# Replacements in a minibinder against DNA polymerase III subunit theta

The starting design was a 66-residue minibinder that laid two helices against subunit theta of DNA polymerase III from Dickeya. All structures and binding effects described here were computed, and none was measured.

Target sequence: MYNIAEKTEDERNKINVDLAASGVAYRERLNIPVIPKDIEEKQPEYLKTYFRERLEHYRQVSKTLPKADSPEYASMRDDVPPSK

Starting design: DDDDDSASKKALYKKTAKELKSLYEAASDYLDELDDDDEDMKEFIKENKNFIKAMIKELEKAIKAS

Modelled complex:
């Protein structure tokens, strides 16, 4: 089974909206300044509701995860030598 | 009974990681298609690729910790 279906312009637009929404939600998670409305206004008019729906989805997922700077994640940094 | 919450979260995290991996691949295509007149959006998308990779890592760590 392979997934090589040709992407329509509509499907590409939805993917780009999804991308933007995920980026907004993750910036919010890290307390990086972002203006969701400014990003929403760059999306096609017919997809602005979809943008808001995807943004809420990623916000929900982020809420259930440990915070990005939590001790659990800090101890697993790449510049820490592997423990033996 | 609330002791199956970790299984529901695990399934959610796996689904979300799959979605983000697909978005990461699509982001490269999107950047290739953008013209220079969308510099602000290009920079936004370039940063999103990094955030998506980091979120995938967080999701995968949370799956293992569950």
């Amino acid at each position: 089974m392979y997934n090589i279906a040709e992407k329509t312009e509509d499907e590409r637009n939805k993917i780009n909206v999804d991308l933007a929404a995920s980026g907004v939600a993750y910036r919010e998670r890290l307390n990086i300044p972002v203006i969701p409305k400014d990003i929403e206004e760059k999306q096609p008019e017919y997809l602005k509701t979809y943008f808001r729906e995807r943004l809420e989805h990623y916000r929900q997922v982020s809420k259930t995860l440990p915070k990005a700077d939590s001790p659990e994640y800090a101890s697993m940094r790449d510049d820490v030598p592997p423990s033996k | 009974d609330d002791d199956d919450d970790s299984a529901s979260k695990k399934a959610l995290y796996k689904k979300t990681a799959k979605e983000l991996k697909s978005l990461y691949e699509a982001a490269s295509d999107y950047l290739d298609e953008l013209d220079d007149d969308d510099e602000d959006m290009k920079e936004f998308i370039k940063e999103n690729k990094n955030f998506i990779k980091a979120m995938i890592k967080e999701l995968e760590k949370a799956i293992k910790a569950s």

The binder's first helix ran from target V61, T64 and L65, past Y58 and L19, to a salt bridge with target R12. Its second helix covered target Y26 and R27 and reached Y73. Each candidate was made from the best design so far, called the parent, and compared with it.

1. The replacements were Y to H at position 13 and N to I at position 48. Binder Y13 had rested on target V61, T64 and L65 and hydrogen-bonded to T64, while N48 had bonded to target R27 and the L19 backbone. Predicted affinity was far lower. No reliable pose emerged, so neither replacement could be singled out.

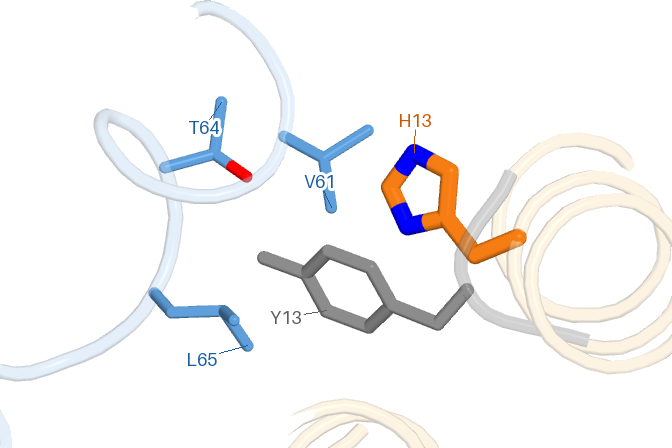
Y to H at position 13, laid onto the parent's pose, with the old side chain gray, the new one orange and target V61, T64 and L65 blue. Throughout, dashed lines are the polar contacts of just the one model drawn; the text goes by what most predictions agree on, which may be fewer bonds.

2. This candidate combined L to Y at position 12, E to D at position 19 and F to I at position 44. Binder L12 had touched target V61, E19 had engaged target R54 and H57, and F44 had covered target A20, R27 and I39. It came out behind in the prediction. Y12 only grazed the target, and D19 and I44 held no lasting contact, suggesting a loosened interface.

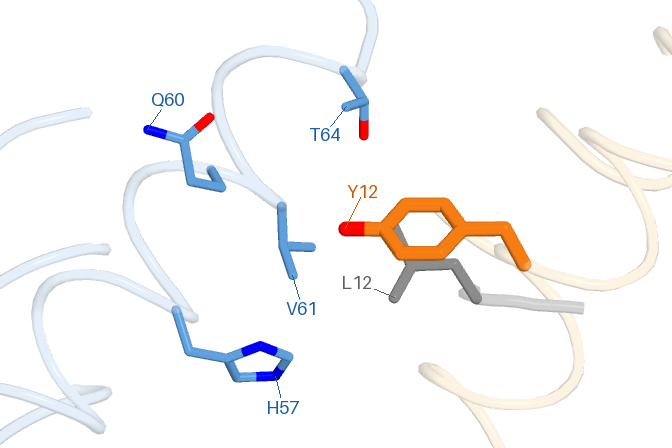
L to Y at position 12, with target H57, Q60, V61 and T64.

3. Next came L to D at position 23, E to Q at position 47 and A to R at position 65. Binder L23 had lain against target D18 and L19, E47 had paired with target R27, and A65 had no regular partner. The combination was computed to be strongly unfavorable, with no dependable pose. An acid beside target D18 may have been repelled, though that replacement was not isolated.

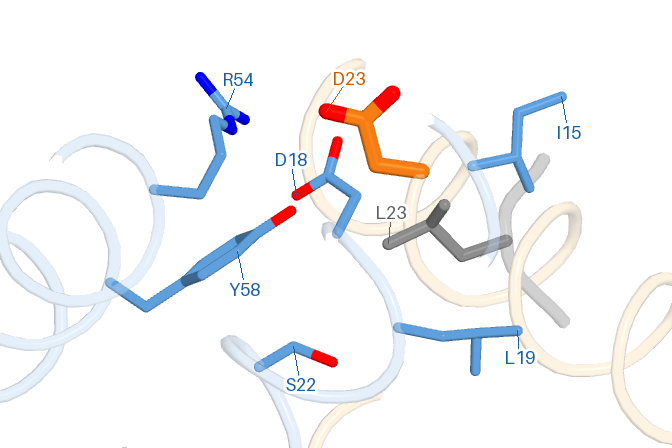
L to D at position 23, laid onto the parent's pose, with target I15, D18, L19 and Y58.

4. The replacements were K to R at position 9, Y to L at position 13 and K to L at position 61. Binder K9 had brushed target T64, Y13 had covered target V61, T64 and L65, and K61 had skimmed target Y73 and M76. Predicted affinity was lower. R9 and L61 found no stable partners, and L13 scarcely reached target L65. Losing the ring and its hydrogen bonds was a plausible cause.

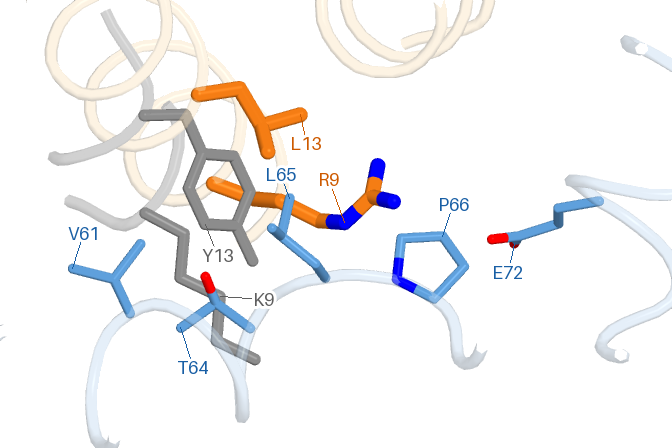
Y to L at position 13 and K to R at position 9, with target V61, T64 and L65.

5. This candidate carried L to E at position 20, A to G at position 26 and E to R at position 33. Binder L20 had leaned on target Y58, A26 had grazed target I15 and L19, and E33 had paired with target R12. It came out far behind in the prediction and could not be placed with confidence. A buried charge, a helix weakened by glycine or repulsion between arginines could each have contributed.

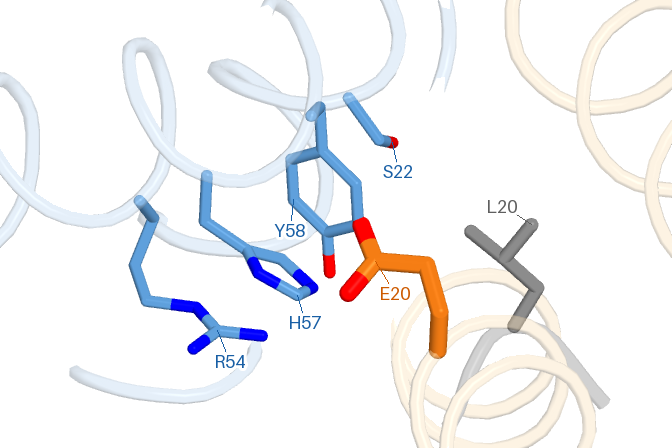
L to E at position 20, laid onto the parent's pose, with target S22, R54, H57 and Y58.

6. The replacements were A to D at position 26, A to L at position 54 and E to A at position 58. Binder A26 had sat near target I15, A54 had touched target Y26, and E58 had engaged target Y26, R29 and Y73. Predicted affinity was about the same, and the parent stayed. D26 formed a salt bridge with target K7, and L54 extended to target M76, D79 and V80, while A58 kept only target Y73. Gains and losses may have cancelled.

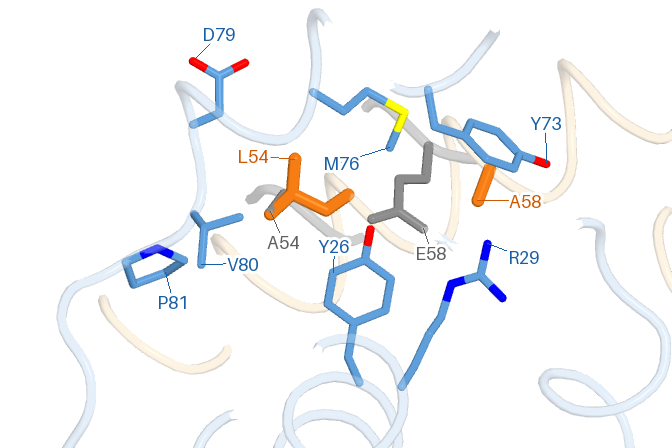
E to A at position 58 and A to L at position 54, with target Y26, R29, Y73 and M76.

7. The sole replacement was F to G at position 51, where the ring had covered target Y26, R27, L30 and I32. It was computed to be roughly neutral and was not kept. G51 hardly reached target Y26, and binder A54, M55 and E58 each lost an interaction with that tyrosine. The contacts did not explain why so much loss was tolerated.

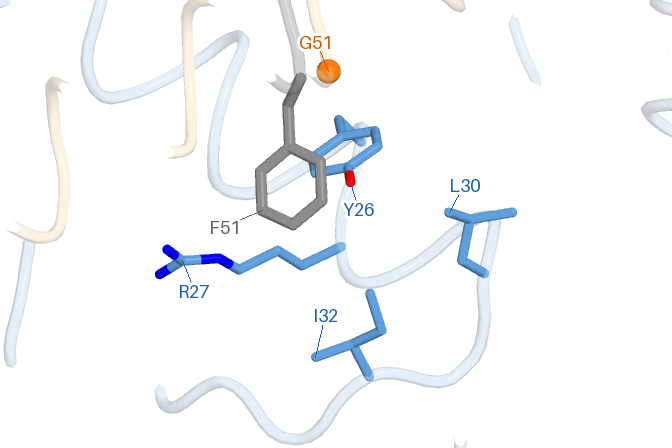
F to G at position 51, with target Y26, R27, L30 and I32.

8. This candidate joined L to F at position 20, L to F at position 23 and E to Q at position 58. The leucines had lain on target Y58, D18 and L19, and E58 had bonded to target Y26 and R29. The set was computed to be unfavorable. F20 made only glancing contact, F23 added target Y58, and Q58 held only target Y73. The rings may have fitted less well than leucine, but their effect was not separable from that of Q58.

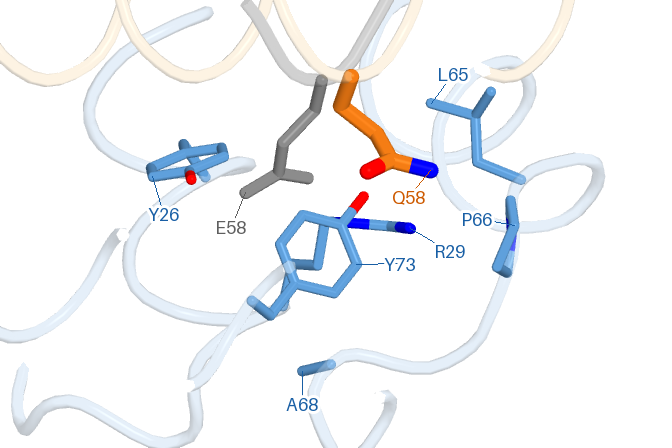
E to Q at position 58, with target Y26, R29 and Y73.

9. The replacements were Y to W at position 13 and M to F at position 55. Binder Y13 had covered target V61, T64 and L65, and M55 had touched target Y26 and V61. Predicted affinity was higher, and this candidate became the parent. W13 rested on target T64 and L65, still hydrogen-bonding to T64, while F55 kept the methionine's partners and added target Y58. Broad, rigid rings probably suited this largely nonpolar surface, although the credit could not be divided.

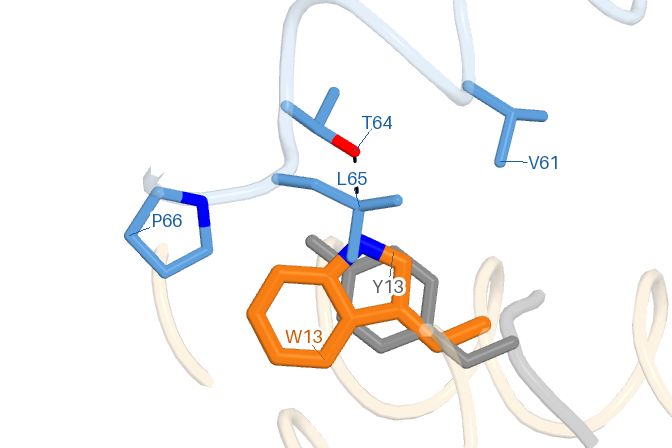
Y to W at position 13, with target V61, T64, L65 and P66.

10. The sole replacement was E to D at position 19. The glutamate had formed a salt bridge with target R54 and a hydrogen bond with target H57. The candidate came out about level in the prediction and was set aside. The shorter acid only just reached R54, suggesting that these polar links added little and that candidate 2 had suffered mainly from its other replacements.

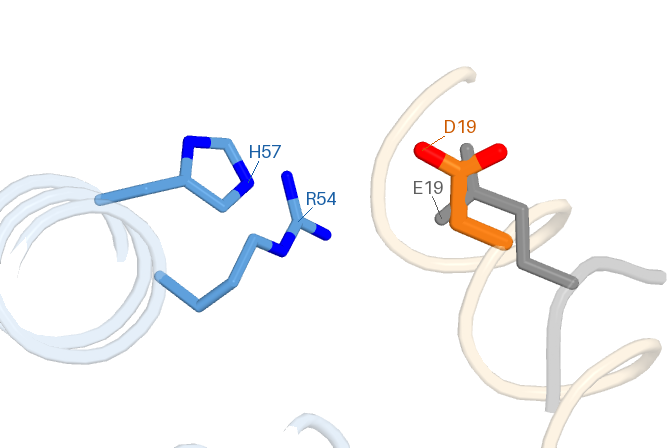
E to D at position 19, with target R54 and H57.

11. Next was K to I at position 61, where the parent's lysine had no persistent target contact. This was computed to be favorable and was carried forward. I61 settled against target E72, Y73 and M76, and binder K57 also met M76, so a wider packed surface was the likely reason. Leucine had made no such contact in candidate 4, perhaps because of its shape or the different sequence around it.

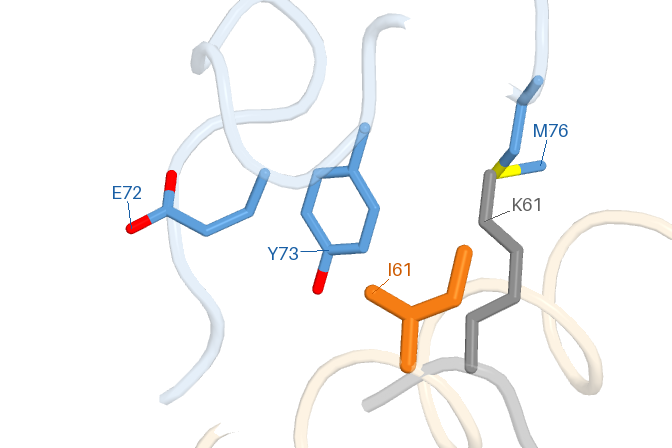
K to I at position 61, with target E72, Y73 and M76.

12. This candidate paired L to A at position 23 with F to W at position 55. Binder L23 had spanned target I15, D18 and L19, and F55 had touched target Y26 and Y58. It came out behind in the prediction. A23 retained only target L19, while W55 added target S22, A25 and S62. Alanine may have left a gap, or tryptophan may have crowded its site.

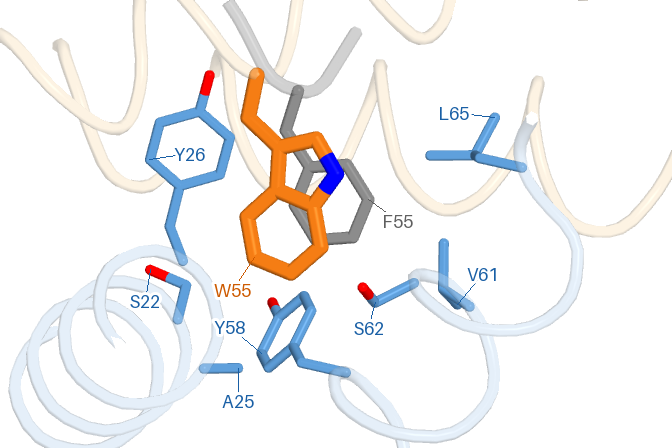
F to W at position 55, with target S22, A25, Y26, Y58 and S62.

13. The replacements were K to L at position 10 and N to H at position 48. Binder K10 had no regular target partner, and N48 had touched target L19 and hydrogen-bonded to R27. Predicted affinity was higher, and both were kept. L10 stayed off the interface, and H48 touched L19 without the hydrogen bond. The contacts offered no explanation, though both new residues may have helped the binder's own fold.

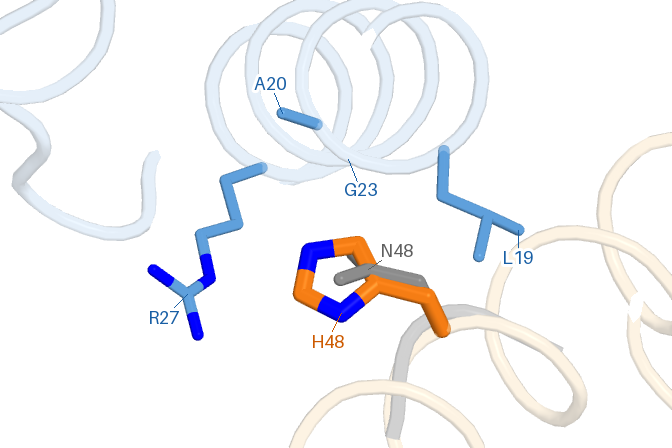
N to H at position 48, with target L19, A20, G23 and R27.

14. This candidate carried A to L at position 26, I to R at position 52 and K to E at position 57. Binder A26 had touched target I15, I52 had grazed target L19 and S22, and K57 had rested on target M76. Predicted affinity was much lower, and the pose was uncertain. Charge near target L19 or extra bulk near I15 were possible causes, neither tested alone.

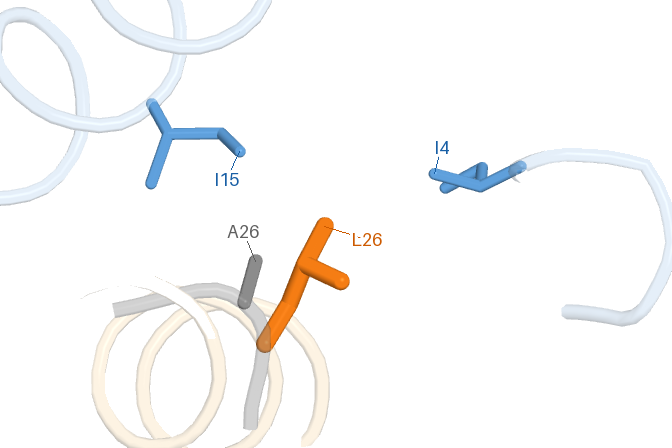
A to L at position 26, with target I4 and I15.

15. The replacements were F to I at position 51, I to V at position 52 and E to D at position 58. Binder F51 had covered target Y26 and R27, I52 had brushed target L19 and S22, and E58 had engaged target Y26, R29, Y73 and M76. The candidate came out ahead in the prediction and became the parent. I51 lay on target G23 and Y26, V52 remained marginal, and D58 formed salt bridges with both target R29 and R77. Binder H48 also bonded to target R27, and A62 met target P66, so the second helix may have seated better overall.

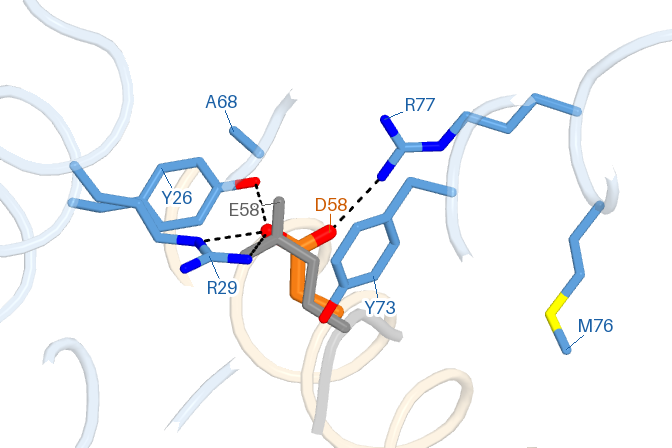
E to D at position 58, with target Y26, R29, Y73 and R77.

16. This candidate combined E to D at position 19 with D to Q at position 58. Binder E19 had engaged target R54 and H57, and D58 had paired with target R29 and R77. Predicted affinity was essentially unchanged, and the parent stayed. D19 lost its contacts, while Q58 hydrogen-bonded to target Y26 and R29 and still rested on Y73. Neutral hydrogen bonds apparently could stand in for the salt bridges.

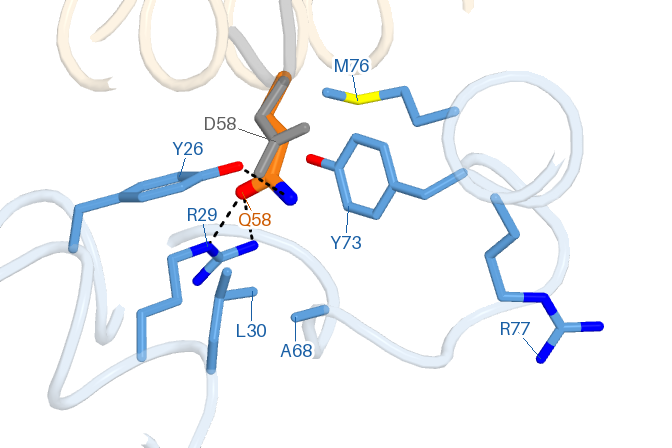
D to Q at position 58, with target Y26, R29, Y73, M76 and R77.

Candidate 15 was the best design, with predicted affinity far higher than the start and a confidently modelled interface. Its new residues were L10, W13, H48, I51, V52, F55, D58 and I61.

Final design: DDDDDSASKLALWKKTAKELKSLYEAASDYLDELDDDDEDMKEFIKEHKNIVKAFIKDLEIAIKAS

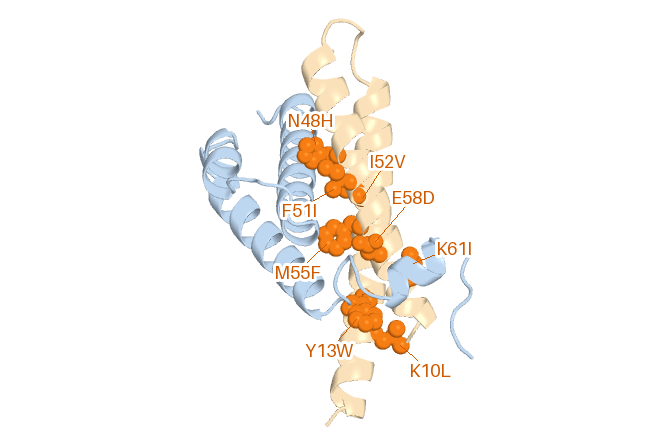
The whole final complex, with the target pale blue, the binder pale orange and the side chains that differ from the start as orange spheres.

The predictions favored nonpolar packing along both binder helices. That meant a large, hydrogen-bonding aromatic at position 13 against target T64 and L65, leucines at 20 and 23 against target Y58 and L19, and phenylalanine at 55 against target Y26 and Y58. Isoleucine at 61, against target E72, Y73 and M76, was the only gain traced to a single replacement, and the other preferences were inferred from combinations.

The favored design also kept F44 over target L19 and A20, with histidine at 48 near target R27 and a hydrogen-bonding side chain at 58 near target Y26 and R29, where charge appeared optional. The salt bridge at binder position 19 and the ring at 51 were dispensable in the predictions. Combinations were computed to be unfavorable when they shrank binder position 13 or 23, put charge at 20, 23 or 52, or placed bulkier rings at 20 and 23 or tryptophan at 55.